# Side-chain swaps in a minibinder against a DnaA N-terminal domain

The binder covered a mostly helical surface of a DnaA N-terminal domain-containing protein from Chloroflexota, where a patch of phenylalanine, leucine and valine side chains was bordered by charged and polar residues.

Target sequence: MEKKLPKIWNDLLLEIEDKFLKEVLSDIERVNIGNMISTDVRMTFKTNESFKLFNLSIRNENSRRVIEKLFVDTFGKDISIVVDPPNNLND

Starting binder, 63 residues: NLLKGIDLESDNISDDDAVKITSIVPPNFAPVVIETVKQGDPKVIRRMKRIVKKFLPIVKKLQ

Here is the predicted structure of the unmutated complex.
């Protein structure tokens, strides 16, 4: 069975203007989007390295604001961003 | 020409190379580059360098 990212995620990737962020978010293995009441966007990264880079990006104010705007514009208000490292960390 | 002389193949990075990289990444992500270098994780630095390499197809032509 082939892994397939949701169309909305691919649309998000096309909207990213920041090339650095685009590359980090392109290293996603799986995206799970939650129920209609609370939109949890849960991302599993392909590599621990991209997971760490995204966490650094969220922790810095300037890059965090870029990420939050992108996700709100894509998924709407009241989203929760949840990130997981790869299930297997032997890169 | 901004990446001329930057070692994109090694697992570490000099402060001078880090400054050059921050001049080519989007400004809102320059602090992420700086923090990545400060943390010193060689695999993460290598990933960052590979990302930057994709910004600069000119570097590929000069090889």
């Amino acid at each position: 069975m082939e892994k397939k990212l949701p169309k909305i995620w691919n649309d998000l990737l096309l909207e990213i203007e920041d090339k650095f962020l685009k590359e980090v978010l392109s290293d996603i293995e799986r995206v799970n989007i939650g129920n209609m009441i609370s939109t949890d966007v849960r991302m599993t990264f392909k590599t621990n390295e991209s997971f760490k880079l995204f966490n650094l990006s969220i922790r810095n104010e300037n890059s965090r604001r870029v990420i939050e705007k992108l996700f709100v514009d894509t998924f709407g208000k009241d989203i929760s961003i949840v990130v997981d490292p790869p299930n297997n960390l032997n890169d | 020409n901004l990446l001329k002389g930057i070692d994109l193949e090694s697992d570490n990075i000099s402060d001078d190379d880090a400054v050059k990289i921050t001049s080519i990444v989007p400004p809102n992500f320059a602090p992420v580059v700086i923090e990545t270098v400060k943390q010193g994780d060689p695999k993460v630095i290598r990933r960052m360098k590979r990302i930057v390499k994709k910004f600069l197809p000119i570097v590929k032509k000069l090889q």

Binder helices 2 and 3 lay across target F20, L53 and L56, reaching D18, E23, E49 and K52 at the rim. All structures and changes in binding came from computational prediction, not laboratory measurement. Each design was made from, and compared with, the best so far, called the parent.

## 1. P31A, V32S, E35W and D41L

In the parent, P31 touched target N60, V32 met target F20, L56 and S57, E35 touched target L56, and D41 formed a salt bridge with target K52. The swaps were strongly disfavored by the calculation, and no reliable binding pose emerged. Losing a hydrophobic contact and a charge pair may both have contributed.

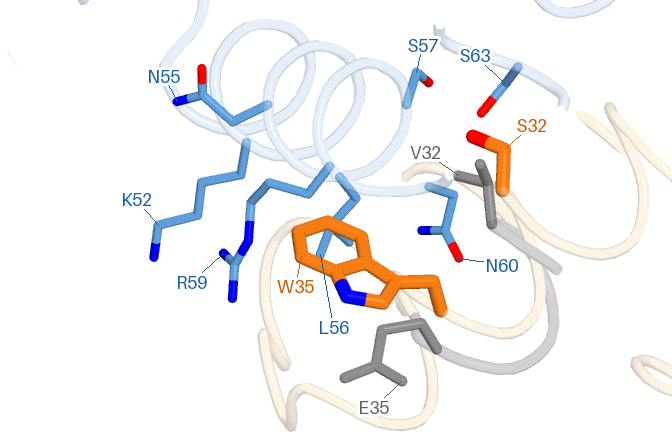
V32S and E35W overlaid on the parent near target L56, S57 and N60, with old side chains gray, new ones orange and target residues blue. Here and below, any dashes link polar atoms that lie close in one sampled model; a bond that most other predictions lack is treated as absent in the text.

## 2. M48A

Binder M48, on helix 3, only grazed target F20 and L53. With alanine, predicted binding was weaker. A48 touched target L53, and binder E35 lost target L56. The smaller side chain may have shifted the surrounding packing in this parent, though contacts were also gained elsewhere.

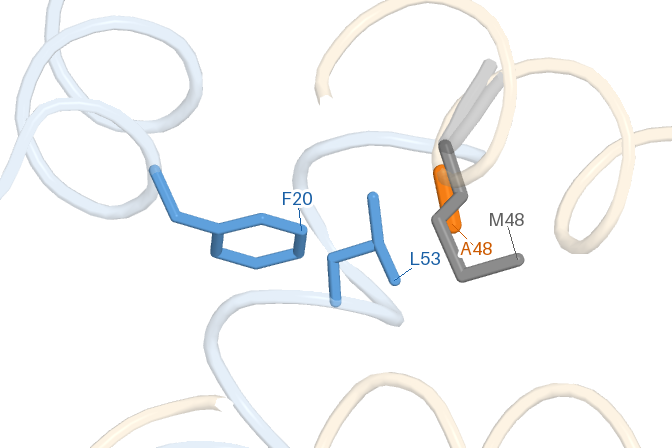
M48A beside target F20 and L53.

## 3. P26Y, M48I and K54Y

Binder loop residue P26 touched target D18, M48 skimmed target F20 and L53, and K54 paired with target E23. This design was superior by the score and became the parent. Y26 added target K19, I48 settled against target F20 and L53, and Y54 kept target E23 without the salt bridge. Fuller hydrophobic packing may have helped, but no swap was isolated.

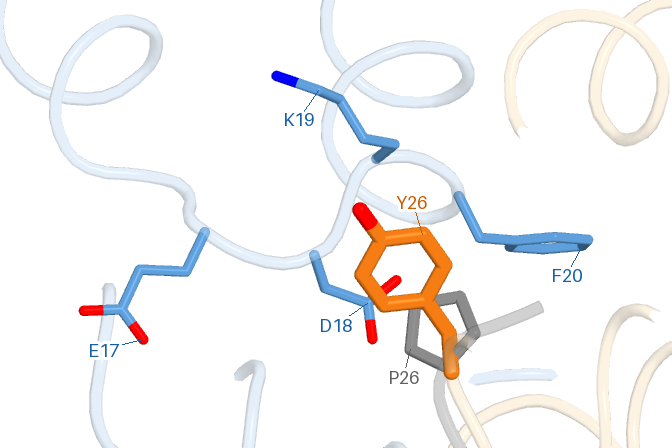
P26Y near target D18 and K19.

## 4. F29Y, I51P and F55Y

Binder F29 sat among target D18, F20, L21, S63 and V66, while I51 and F55 flanked target F20. Predicted binding was far weaker. Y29 hydrogen-bonded to target D18 but lost L21 and V66, and neither P51 nor Y55 held a steady contact. Proline probably disturbed helix 3, and the added hydroxyls may have suited the nonpolar patch poorly.

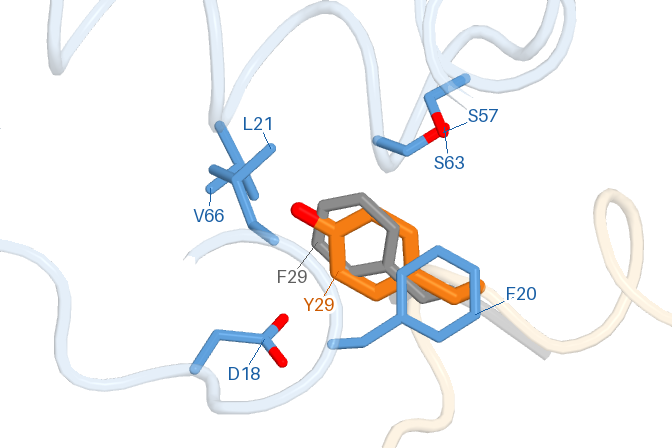
F29Y among target D18, F20, L21 and V66.

## 5. R47K

Binder R47 lay against target E49 and L53, hydrogen-bonding to target S50 and the E23 backbone. The calculation found little difference, and the parent was kept. Lysine retained the packing without either bond, suggesting that those bonds were dispensable.

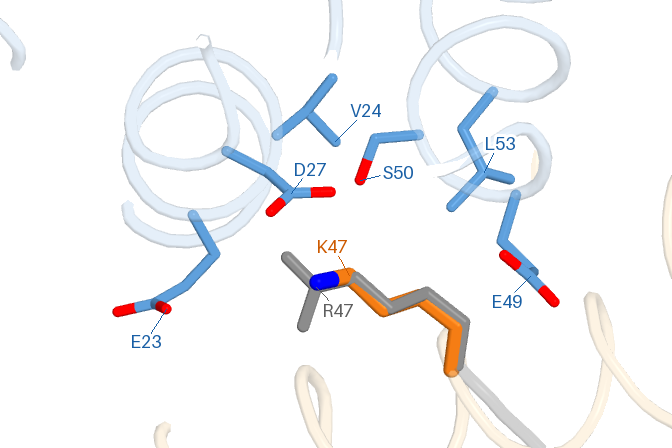
R47K near target E23, E49, S50 and L53.

## 6. F29Y, E35G, Q39M and F55H

Binder F29 and F55 both contacted target F20, while E35 touched target L56 and Q39 brushed it. By the model, this design was much less likely to bind, and its placement was uncertain. More polar rings beside target F20, or a helix-loosening glycine, could have been responsible.

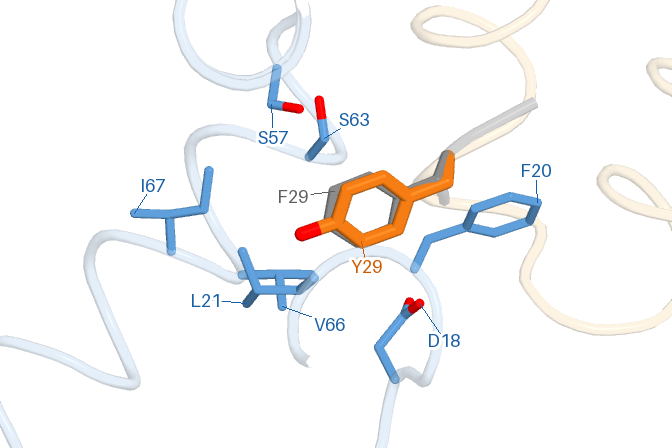
F29Y beside target F20, L21 and S63.

## 7. N28T, K43N and V44R

Binder N28 touched target N62 and V66 and shared a backbone hydrogen bond with target S63. On helix 3, K43 met target E49, and V44 met target E49 and L53. The result was far inferior by the score, with no dependable pose. Arginine may have been too large for the valine's site, although this design could not separate the swaps.

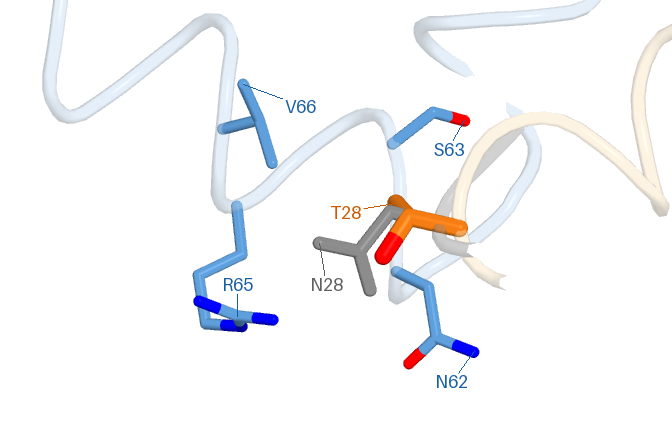
N28T overlaid on the parent near target N62, S63 and V66.

## 8. Y26L, F29L, E35W and I51W

Binder Y26 touched target D18 and K19, E35 touched target L56, and F29 and I51 helped enclose target F20. The calculation heavily disfavored the combination and could not place it reliably. Shrinking one side chain while enlarging another plausibly spoiled the fit around target F20.

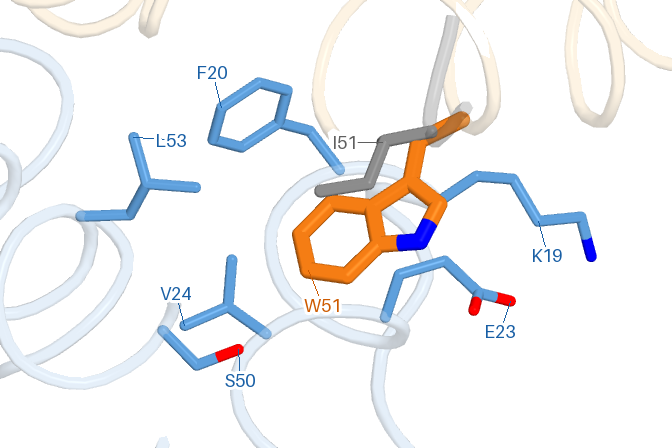
I51W overlaid on the parent near target F20 and E23.

## 9. Y26W

Binder Y26 rested on target D18 and K19. Predicted binding was essentially unchanged, so tyrosine stayed. Tryptophan reached target F20, but binder V32 and F55 lost that residue, so the larger ring may merely have traded contacts.

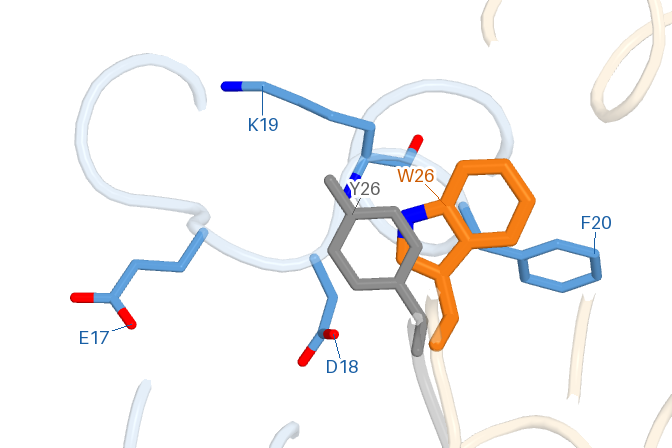
Y26W beside target D18, K19 and F20.

## 10. T36F

Binder T36, on helix 2, made only glancing contact with target L53 and L56. This single swap made predicted binding much weaker and left no trustworthy pose. The light contact probably concealed a space too tight to take a phenyl ring comfortably.

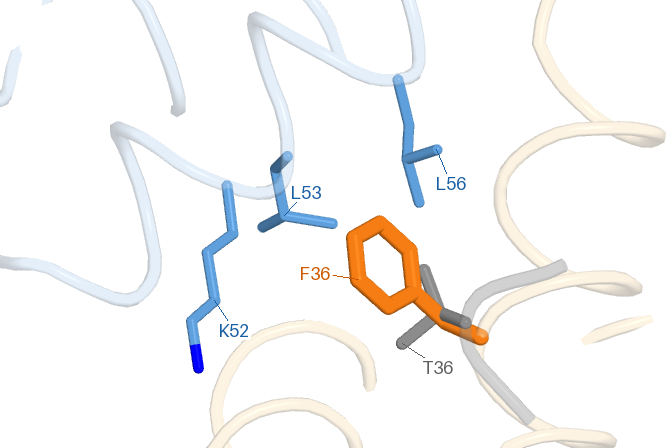
T36F facing target K52, L53 and L56.

## 11. N28S, T36F, Q39N and R47K

Binder N28 met target N62, S63 and V66, T36 and Q39 grazed target L56, and R47 bonded to target E23 and S50. The design was far inferior by the score. F36 contacted target K52, L53 and L56, but binder I48 lost target F20. Given the single swaps, T36F was a likelier cause than R47K, despite its added contacts.

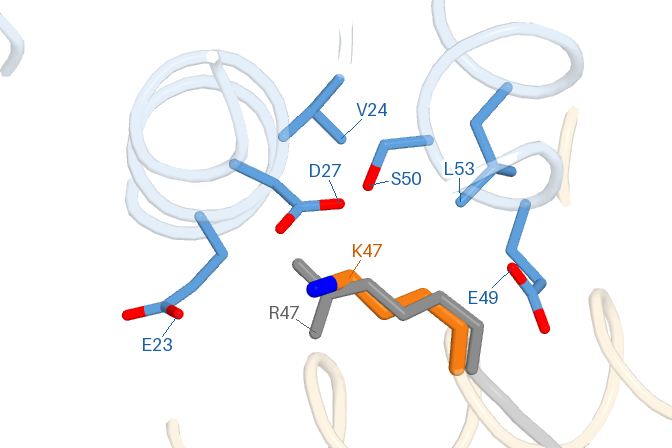
R47K beside target E49, S50 and L53.

## 12. Y26N, N28M, V32N and V33I

Binder Y26 touched target D18 and K19, N28 bonded to target S63, and both valines contacted target F20. Binding became much less likely by the model, which gave no reliable pose. A polar amide at binder position 32, facing hydrophobic residues, was one possible cause.

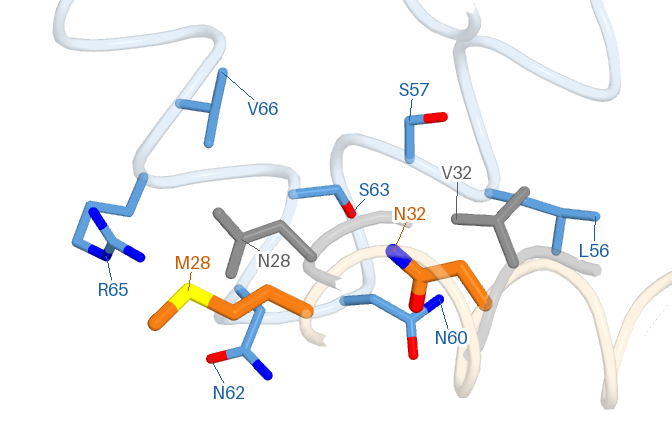
V32N and N28M overlaid on the parent near target L56, S57, S63 and V66.

## 13. V44R

Binder V44 nestled against target E49 and L53. Arginine alone was strongly disfavored by the calculation, and the pose was unresolved. Its bulk, or the positive charge of nearby target K52, presumably outweighed any attraction to target E49.

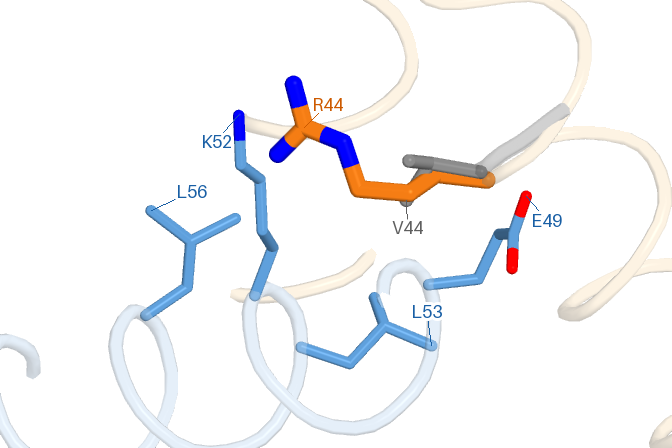
V44R near target E49, K52 and L53.

## 14. Y26R, F29Y and R47G

Binder Y26 met target D18 and K19, F29 reached target F20, L21 and V66, and R47 lay along target E49 and L53. Predicted binding fell sharply, without a credible pose. Every design containing F29Y had fared badly, though always alongside other swaps; here glycine may also have destabilized helix 3.

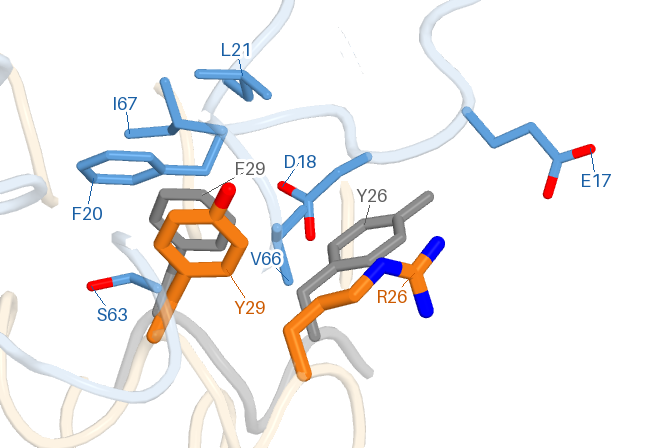
F29Y and Y26R near target D18, F20 and V66.

## 15. Y26D

Binder Y26 lay against target D18 and K19, at the start of a target helix. Aspartate was favored by the calculation and carried forward. D26 hydrogen-bonded to the backbone of target F20, while binder N28 lost target N62 and S63. Carboxylates suit the exposed amide groups at a helix start, which may have outweighed repulsion from target D18.

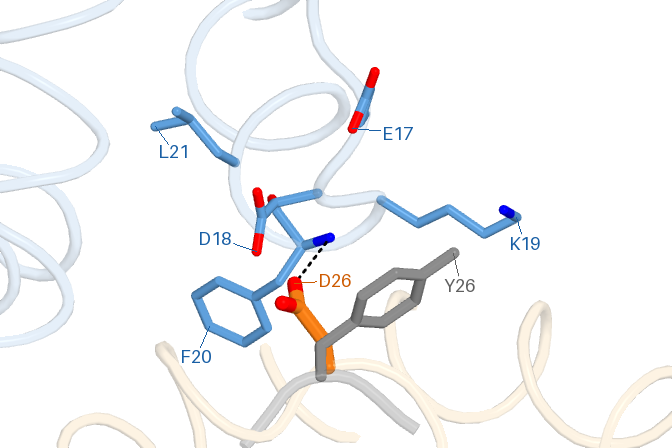
Y26D beside target D18, K19 and F20.

## 16. D15T

Binder D15, on helix 1, had no lasting contact with the target. The design was about level by the score and was not kept. T15 also stayed clear of the target, which probably explained the lack of effect.

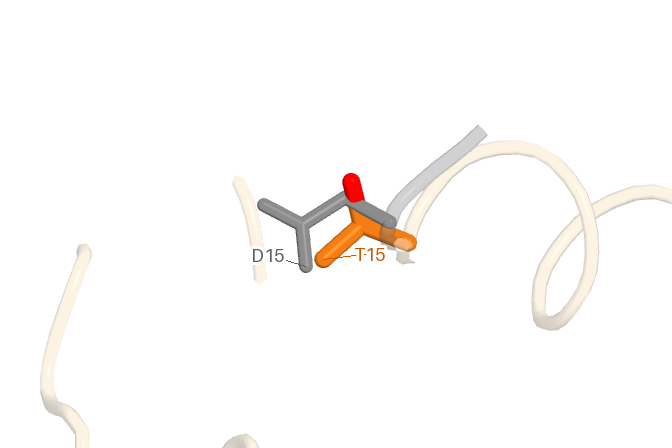
D15T, with no target residue close enough to draw.

## 17. V37I, I48A, Y54K and L56K

Binder I48 touched target F20 and L53, and Y54 touched target E23; binder V37 and L56 made no steady target contact. Predicted binding was stronger, and this design became the parent. K54 restored the salt bridge to target E23, A48 kept both contacts, and binder V52 reached target F20. I37 and K56 stayed off the interface. Alanine at position 48 had been disfavored alone, so its effect may have depended on its neighbors or been offset by the other swaps.

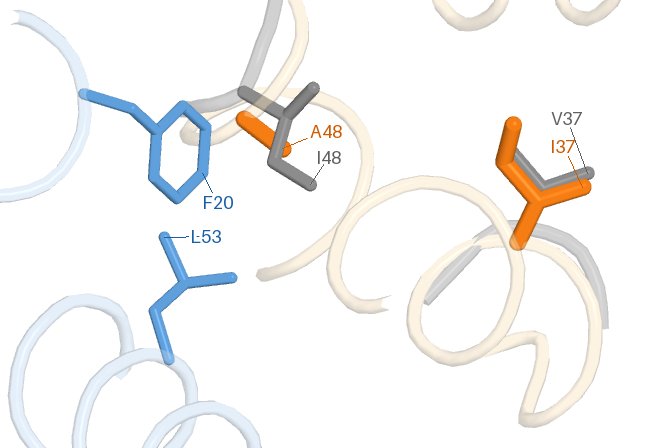
I48A and V37I with target F20 and L53.

## 18. I6L, D26P, F55M and K56L

Binder D26 bonded to the backbone of target K19 and F20, and F55 touched both residues; binder I6 and K56 lay off the interface. The calculation strongly disfavored these swaps. M55 kept its contacts, but P26 touched only target D18, and binder A48 and V52 lost target F20. Losing the aspartate's hydrogen bonds likely contributed.

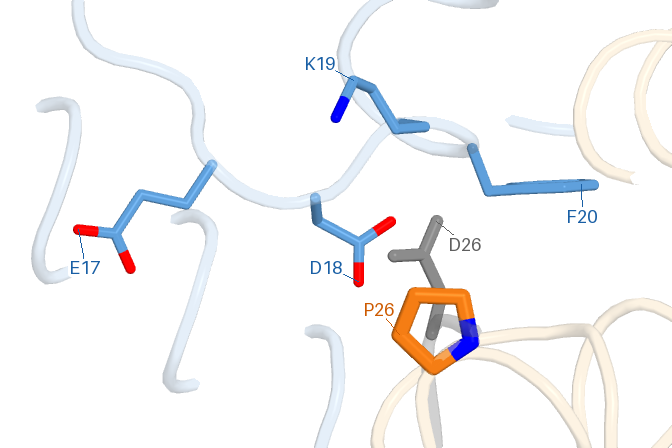
D26P near target D18, K19 and F20.

## The final design and what the target favored

Design 17 was the best overall and far superior to the start by the score. It had a confidently predicted interface and carried the net swaps P26D, V37I, M48A and L56K.

Final binder: NLLKGIDLESDNISDDDAVKITSIVDPNFAPVVIETIKQGDPKVIRRAKRIVKKFKPIVKKLQ

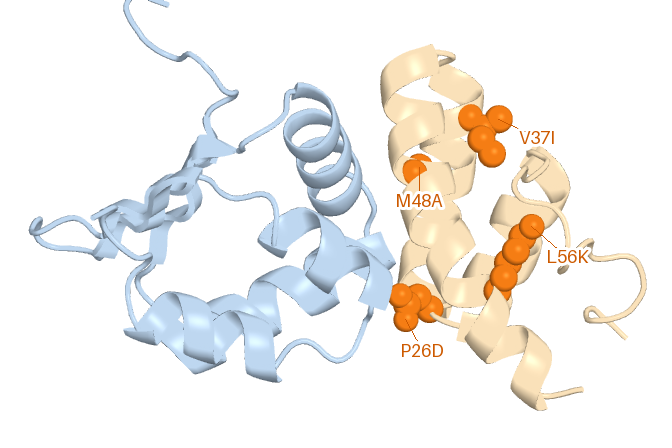
The final complex, with the target pale blue, the binder pale orange and side chains that differ from the start as orange spheres.

The predictions favored a hydrophobic enclosure for target F20, built from binder F29, V33, A48, I51, V52 and F55, with compact binder V32, T36 and V44 over target L53 and L56. At the rim, they favored aspartate at binder position 26, bonding to the target backbone. The best design also paired binder D41 with target K52 and binder K54 with target E23, and either arginine or lysine served at binder position 47.

The clearest swaps to avoid were a bulky ring at binder position 36 and arginine at 44, each strongly disfavored alone. More polar side chains at binder positions 29, 32 and 55, and proline or glycine substitutions in the contact helices, were also disfavored, although only tested in combinations.